# A nanobody against a Streptomyces RICIN domain

Let's begin with the surface our nanobody covers on its target, a RICIN domain-containing protein from Streptomyces. It is a patch of strands and loops, rich in alanine and glycine, with charged side chains scattered among them. Every structure and outcome here is a computer prediction, untested by experiment.

Here is the target: WPDNGKSNQHWAFQSTGDGYHTITCVGSGKVLDVAGSSTADGAPVVQSIADGRASQQWQLRPQTGGEFALANRNSGKVLDVKGGSTADGVALIQYRDVGSSNQRWTFQRVTG

And here is the starting nanobody: EVQLVESGGGLVQAGGSLRLSCVASGISASIKYMAWYRQPPGNERDWVATIIDDRIYYADSVKGRFTVSRDNAKNTLYLQMNSLEPEDTATYYCWDMIKEIWGQGTLVTVSS

The predicted pose of the binder on its target:
């Protein structure tokens, strides 16, 4: 699938075949998930062993400028980043889509 | 380096209250991007609440009964737990969302 992102994230996307994706974190082999399968704003996004549940499935929603929002299948909320620094890591939550830059992602194809 | 220490756990009757503390210490310690989790006996950790700067988010199971607060001067995060139920029995942890550091936990037992 095409991706020309500006993000330095090391994620592997795998289609579920019905418009959603699992997102595997390359370093751990675990997938992005929402803590407790919560539908609440502010619930942490965590890494879990893949088990097929809806909270581990994300829809890539195209935005302007080659950016995407990542919407959780279970909650309809989008991935949101706080802290914003690669030096110290980031806090990931789900939150309602408000169009902020914290909710927009670009992806760089990794050749390899 | 940052260290998180929880305290205030104990045995309490159903309907009772407890206040937990999480003291953050060390160079660059911060309580701006924190979460409370709990681990019931024999189960995986469950998300309880998230604090992001001045915004606080709760899991549905604790909303209205639990309140997060903090004392910036003491670098301490609090979890006030009211109307406790036996299902709230767990080891409670604070978690630094940026540095991904867990405390050692404090046990709360709610008897019927």
């Amino acid at each position: 699938w095409p991706d020309n992102g500006k993000s330095n994230q090391h994620w592997a996307f795998q289609s579920t075949g019905d418009g959603y994706h699992t997102i595997t974190c390359v370093g751990s082999g675990k997938v992005l998930d929402v803590a407790g399968s919560s539908t609440a704003d502010g619930a942490p996004v965590v890494q879990s062993i893949a088990d097929g549940r809806a909270s581990q499935q994300w829809q890539l929603r195209p935005q302007t400028g080659g950016e995407f929002a990542l919407a959780n299948r279970n909650s309809g909320k989008v991935l949101d980043v706080k802290g914003g620094s690669t030096a110290d890591g980031v806090a990931l939550i789900q939150y309602r889509d408000v169009g902020s830059s914290n909710q927009r992602w670009t992806f760089q194809r990794v050749t390899g | 380096e940052v260290q998180l220490v929880e305290s205030g756990g104990g045995l309490v009757q159903a309907g009772g209250s407890l206040r937990l503390s999480c003291v953050a210490s060390g160079i660059s310690a911060s309580i701006k991007y924190m979460a409370w989790y709990r681990q019931p006996p024999g189960n995986e950790r469950d998300w309880v609440a998230t604090i992001i700067d001045d915004r606080i988010y709760y899991a549905d199971s604790v909303k209205g009964r639990f309140t997060v607060s903090r004392d910036n001067a003491k670098n301490t995060l609090y979890l006030q737990m009211n109307s406790l139920e036996p299902e709230d029995t767990a080891t409670y942890y604070c978690w630094d969302m940026i540095k991904e550091i867990w405390g050692q936990g404090t046990l709360v037992t709610v008897s019927s």

Numbering is sequential along each chain, with no antibody scheme. At the outset, the binder's framework residues Tyr37 and Trp47 meet the target loop running from Ala35 to Pro44. CDR1 reaches the target's Gly83, CDR2 spans Gly42, Lys82 and Tyr95, and CDR3 covers Pro44 and Asp88 through Ala91. Each round modifies the best design so far, the incumbent, and is judged against it.

## Round 1: D53P

Given D53P, predicted binding stays level, and the incumbent stands. Neither aspartate nor proline at this CDR2 position holds a steady contact with the target. The binder's Trp47 loses touch with the target's Ser38, at no evident cost.

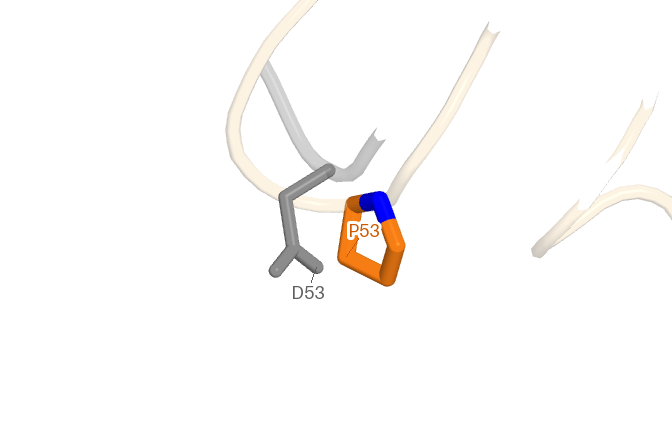
D53P has no target residue near enough to draw; close-ups show old side chains in gray, new ones in orange and target residues in blue. Here and below, any dashes link polar atoms that lie close in one sampled model; only those that persist from model to model count as bonds in the text.

## Round 2: Y58H

What Y58H does to predicted binding is essentially nothing, so we leave it behind. The binder's Tyr58, in CDR2, only grazes the target's Ala40, and histidine does the same. Either ring seems acceptable at this fringe.

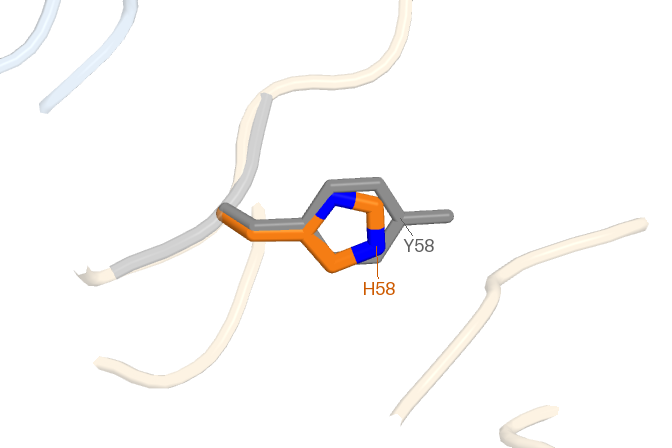
Y58H is shown, with no target residue close enough to appear.

## Round 3: Y58L/I98Y

With Y58L/I98Y, predicted affinity falls sharply, and the binder has no reliable placement. Its Tyr58 is peripheral, but Ile98 in CDR3 normally lies along the target's Asp88 through Ala91. Tyrosine may be too bulky there, though we cannot separate the two replacements.

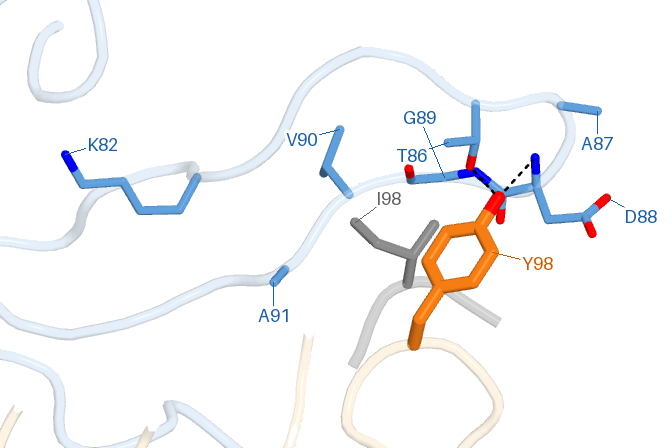
I98Y appears beside the target's Lys82 and Thr86 through Ala91.

## Round 4: Y33L/T50I

Honestly, Y33L/T50I looks like a big step backward in predicted binding. In the incumbent, Tyr33 of CDR1 rests against the target's Gly83, and Thr50 of CDR2 hydrogen-bonds to the backbone of the target's Gly42. The variant gives up both a ring and a hydrogen-bonding side chain, and no convincing complex emerges. Either loss could be responsible.

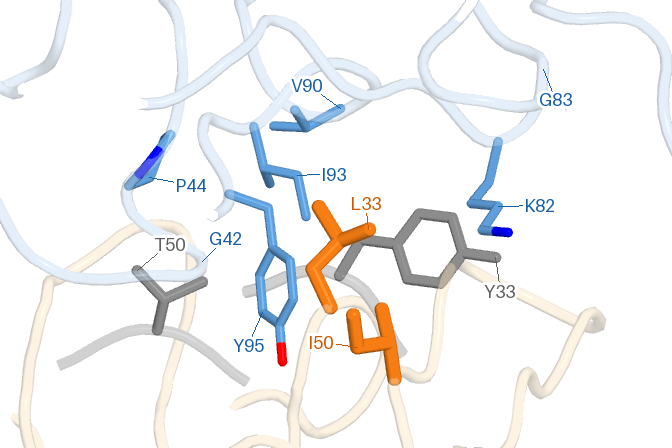
Y33L/T50I is drawn with target residues including Gly42, Pro44, Lys82 and Gly83.

## Round 5: Y33E/I98N

As for Y33E/I98N, the binder is expected to bind far worse, and its position becomes uncertain. An acid replaces the ring over the target's Gly83, and an amide replaces the isoleucine against its Val90 and Ala91. Those largely nonpolar contacts may suit such polar groups poorly, but neither replacement is isolated.

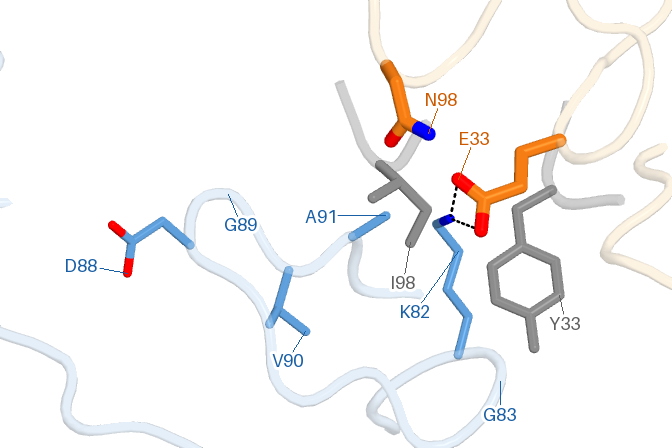
Y33E/I98N is shown near the target's Lys82, Gly83 and Asp88 through Ala91.

## Round 6: T50N

The predicted affinity of T50N comes out behind the incumbent's, with no trustworthy arrangement to inspect. Asparagine can form hydrogen bonds, so polarity alone seems insufficient. Threonine's short, branched shape probably sets its hydroxyl at the right distance from the backbone of the target's Gly42.

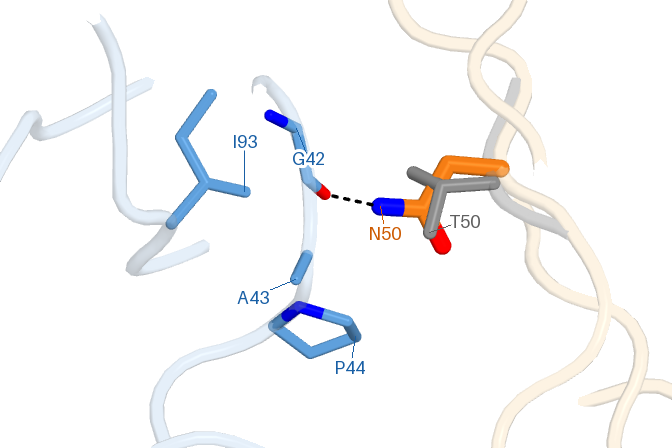
T50N is drawn with the target's Gly42, Ala43, Pro44 and Ile93.

## Round 7: Y57E

Given Y57E, predicted binding drops steeply, and the binder cannot be placed with confidence. Its Tyr57, in CDR2, lies against the target's Asp41, Gly42 and Tyr95. Glutamate would bring negative charge close to Asp41, making repulsion a plausible explanation.

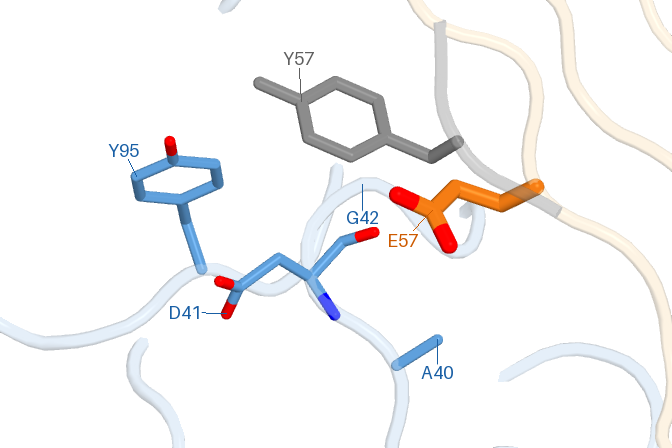
Y57E appears with the target's Ala40, Asp41, Gly42 and Tyr95.

## Round 8: T50Q/R55S

What T50Q/R55S does to predicted binding is greatly reduce it, leaving the docking unresolved. The incumbent's Arg55, in CDR2, has no steady partner, while its Thr50 holds that bond to the target's Gly42. A poor fit for glutamine would echo the asparagine result, although serine may contribute too.

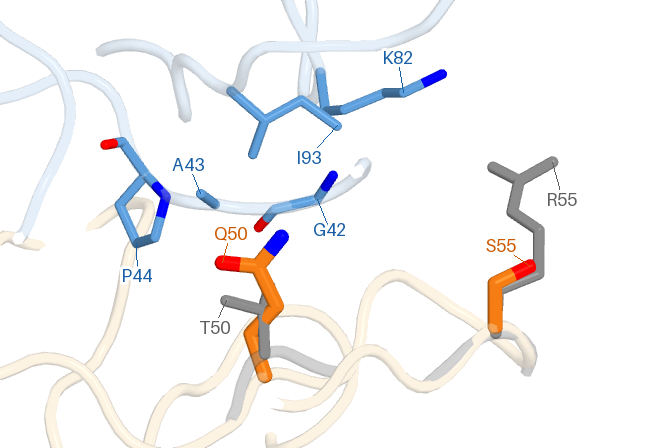
T50Q/R55S is laid onto the earlier design's pose, with target residues including Gly42, Pro44 and Lys82.

## Round 9: I52V

With I52V, predicted affinity rises, and we have a new incumbent. The binder's Ile52, in CDR2, leans on the target's Lys82. Valine keeps that contact and also meets the target's Ile93. Why would a smaller residue touch more? Perhaps trimming one carbon lets the loop settle closer while keeping its branched, nonpolar character.

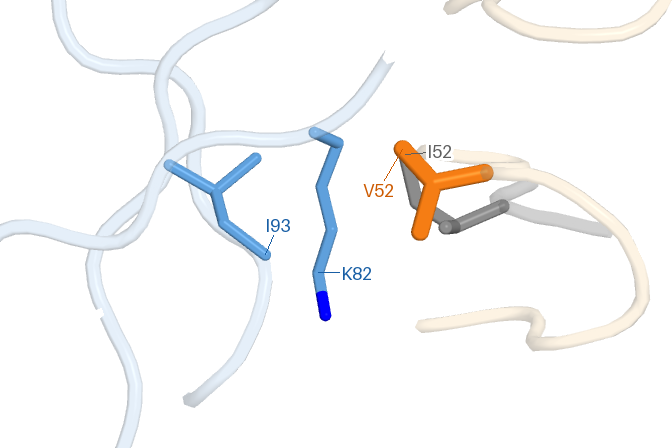
I52V is shown beside the target's Lys82 and Ile93.

## Round 10: Y33F/I98V

Honestly, Y33F/I98V looks like a step backward for modelled binding. The incumbent's Tyr33 now touches the target's Lys82, Gly83 and Ala91, and phenylalanine preserves all of that. But where the binder's Ile98 sits snugly on the target's Gly89, Val90 and Ala91, valine only brushes Asp88 through Val90. That loosening may be the cost, though the missing tyrosine hydroxyl could also matter.

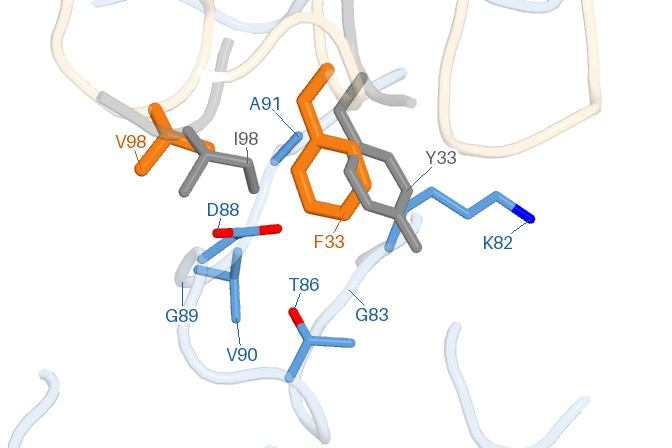
Y33F/I98V is drawn with target residues including Lys82, Gly83 and Asp88 through Ala91.

## Round 11: D53P/Y57G

As for D53P/Y57G, the binder is predicted to bind better, and both replacements are carried forward. Glycine gives up the tyrosine's contact with the target's Tyr95 and only skims Asp41 and Gly42. Yet the binder's Pro53 now makes a backbone hydrogen bond to the target's Lys82. Its Arg55 also engages, forming a salt bridge with the target's Asp80 and lying against Lys82 and Ile93.

Removing the ring may make room for CDR2 to rearrange. Proline alone was neutral in an earlier background, but glycine is never tested alone, so the credit stays with the pair.

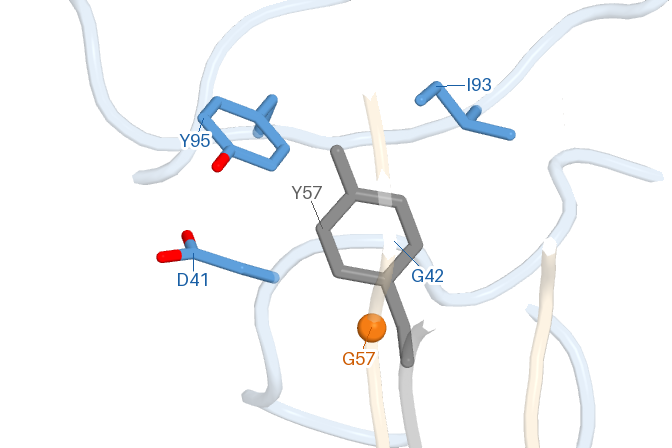
Y57G appears with the target's Asp41, Gly42, Ile93 and Tyr95.

## Round 12: I98T

The predicted affinity of I98T comes out even, so the incumbent keeps isoleucine. Threonine, likewise branched near the backbone, maintains the contacts with the target's Gly89, Val90 and Ala91. The binder's Lys99 gains a salt bridge to the target's Asp88, without a clear net benefit. This position apparently tolerates some polarity.

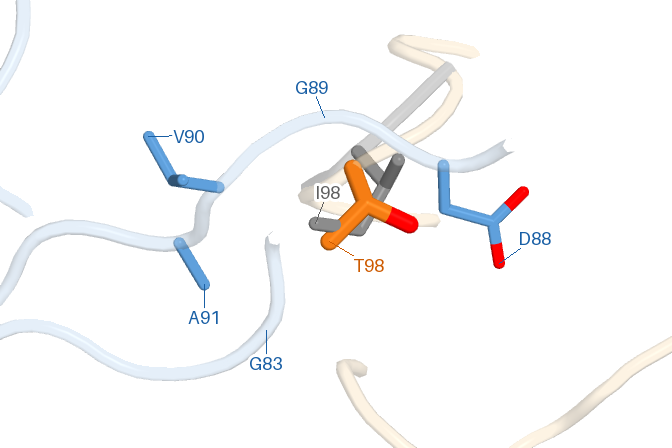
I98T is shown with the target's Gly83 and Asp88 through Ala91.

## Round 13: Y33I

Given Y33I, predicted binding drops a long way, and no dependable binding mode remains. This time position 33 changes alone. A flat ring can spread across the target's Lys82, Gly83 and Ala91, and a branched isoleucine probably cannot cover that surface in the same way.

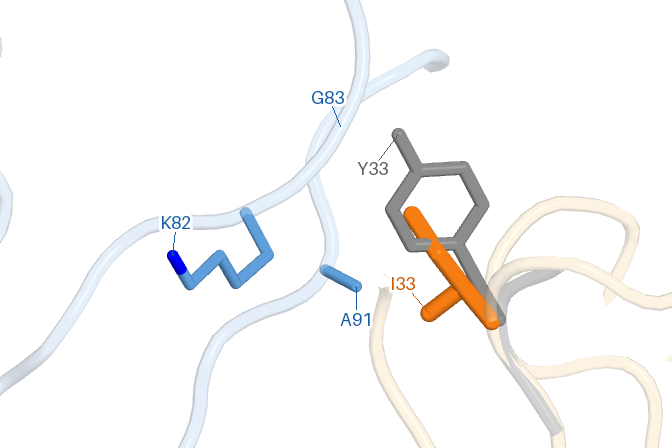
Y33I is laid onto the earlier design's pose beside the target's Lys82, Gly83 and Ala91.

## Round 14: R55K

What R55K does to predicted binding is reduce it. Lysine keeps the salt bridge to the target's Asp80 and the contacts with Lys82 and Tyr95, but loses Ile93. Both side chains sit near the like charge of Lys82. So charge seems only part of the job, and arginine's broad, flat tip probably fills this space better.

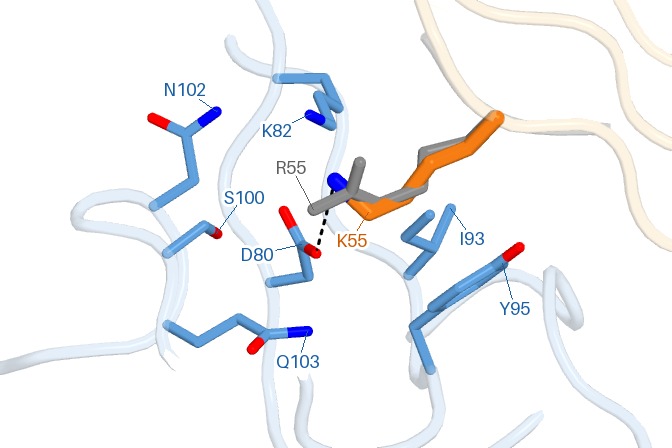
R55K is drawn with target residues including Asp80, Lys82, Ile93 and Tyr95.

## Round 15: I56T/G57Y

With I56T/G57Y, predicted affinity falls sharply. In CDR2, threonine loses the faint touch that Ile56 has with the target's Tyr95, while the restored tyrosine meets the target's Asp41, Gly42, Ile93 and Tyr95. Other contacts appear too, with the binder's Lys32 pairing with Asp88, its Tyr37 meeting Ala35 and its Arg55 hydrogen-bonding to Tyr95.

But Arg55 loses its salt bridge to the target's Asp80 and its hold on Lys82 and Ile93. I would infer that the ring competes for arginine's space, though threonine may share the blame.

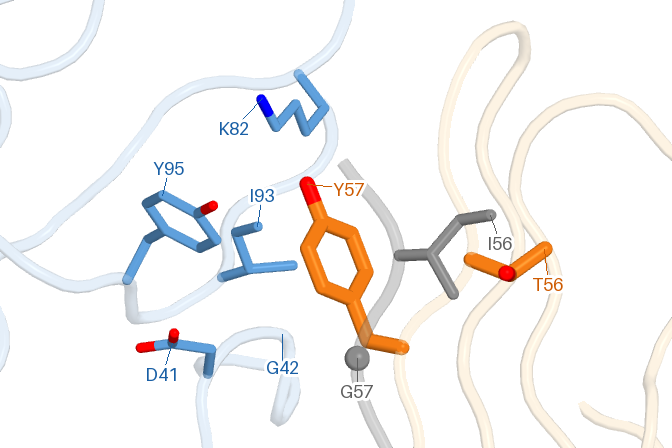
I56T/G57Y appears with the target's Asp41, Gly42, Lys82, Ile93 and Tyr95.

## Round 16: G57D/I98A

Honestly, G57D/I98A looks like a major setback in predicted binding, with no credible docked structure. Aspartate puts an acid where glycine skims the target's Asp41, recalling Y57E. Alanine removes most of the side chain that covers the target's Gly89 through Ala91. Both are plausible liabilities.

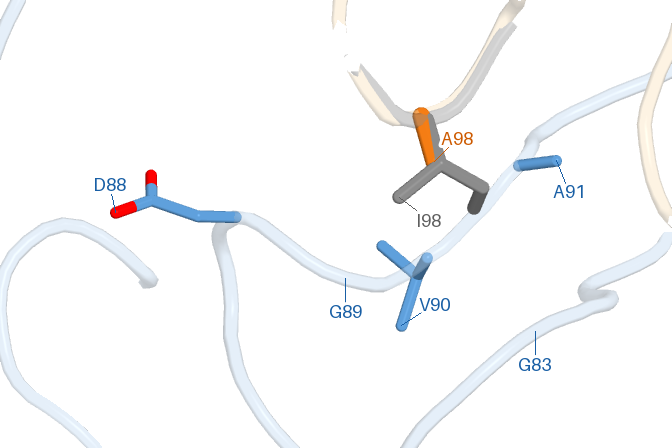
I98A is laid onto the earlier design's pose, with the target's Gly83 and Asp88 through Ala91.

## Round 17: D54T

As for D54T, the binder is expected to bind much worse. Its Asp54, in CDR2, has only a glancing contact with the target's Lys82, and threonine has no steady one. Farther away, the binder's Tyr33 loses Gly83, and its Ile98 loses Val90 and Ala91. The local contact hardly explains so large an effect, but the acid may attract Lys82 or help shape the loop.

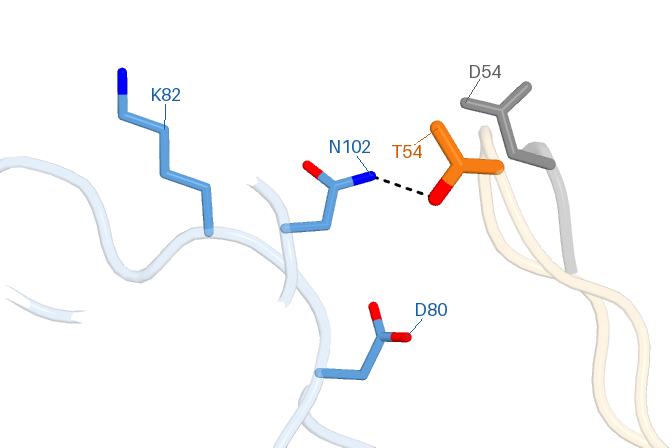
D54T is shown with the target's Asp80, Lys82 and Asn102.

## Round 18: Y33H/I98T

The predicted affinity of Y33H/I98T comes out ahead, and the pair is kept. Histidine preserves the ring contacts with the target's Lys82, Gly83 and Ala91. Thr98 still covers the target's Gly89 through Ala91 and adds a hydrogen bond between its backbone and that of Gly89. CDR2 gains contact too, with Thr50 against the target's Gly42, Pro53 against Lys82 and Arg55 against Asp80.

Since I98T alone was neutral on this same incumbent, histidine appears to make the difference, by itself or together with threonine. Its smaller ring may allow closer seating.

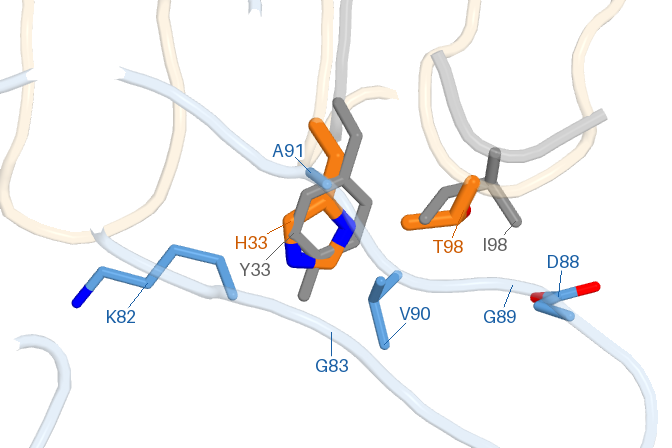
Y33H/I98T is drawn with the target's Lys82, Gly83 and Asp88 through Ala91.

## What this target wants

The best design overall carries Y33H/I52V/D53P/Y57G/I98T. It is predicted to bind far better than the start, with moderate confidence in the interface.

Here is its sequence: EVQLVESGGGLVQAGGSLRLSCVASGISASIKHMAWYRQPPGNERDWVATIVPDRIGYADSVKGRFTVSRDNAKNTLYLQMNSLEPEDTATYYCWDMTKEIWGQGTLVTVSS

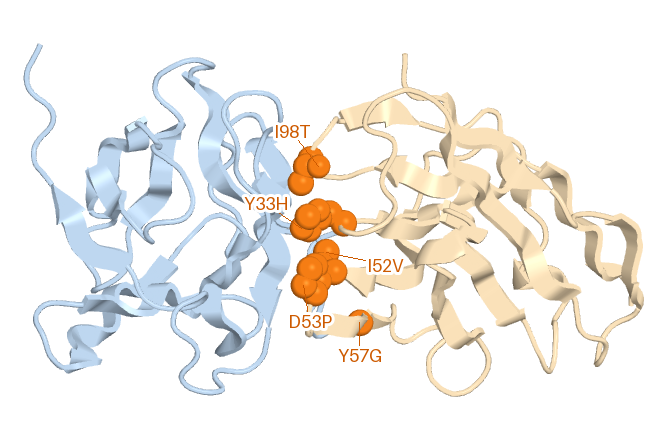
The final complex shows the target in pale blue and the binder in pale orange, with side chains that differ from the start as orange spheres.

The predictions favor a binder that gathers around the target's Lys82. The binder's Val52 lies against it, Pro53 hydrogen-bonds to it through the backbone, and Asp54 now forms a salt bridge with it. Alongside, arginine at binder position 55 pairs with the target's Asp80, covers Ile93 and Tyr95, and hydrogen-bonds to Ser100. Glycine at binder position 57 seems to leave it the room to do so.

On one flank, the predictions favor the binder's Thr50 against the backbone of the target's Gly42. The binder's Trp47 and Met97 also meet the target around Pro44, though neither was varied. On the other flank, they favor a ring at binder position 33 and isoleucine or threonine at 98, with histidine plus threonine the best pairing tried. The binder's Lys99 adds a salt bridge to the target's Asp88.

They argue against isoleucine at binder position 33, amides at 50, threonine at 54, lysine at 55 and acids at 57. With less certainty, since these came in pairs, they discourage a very large or very small side chain at 98, and a ring at 57 once Arg55 is engaged.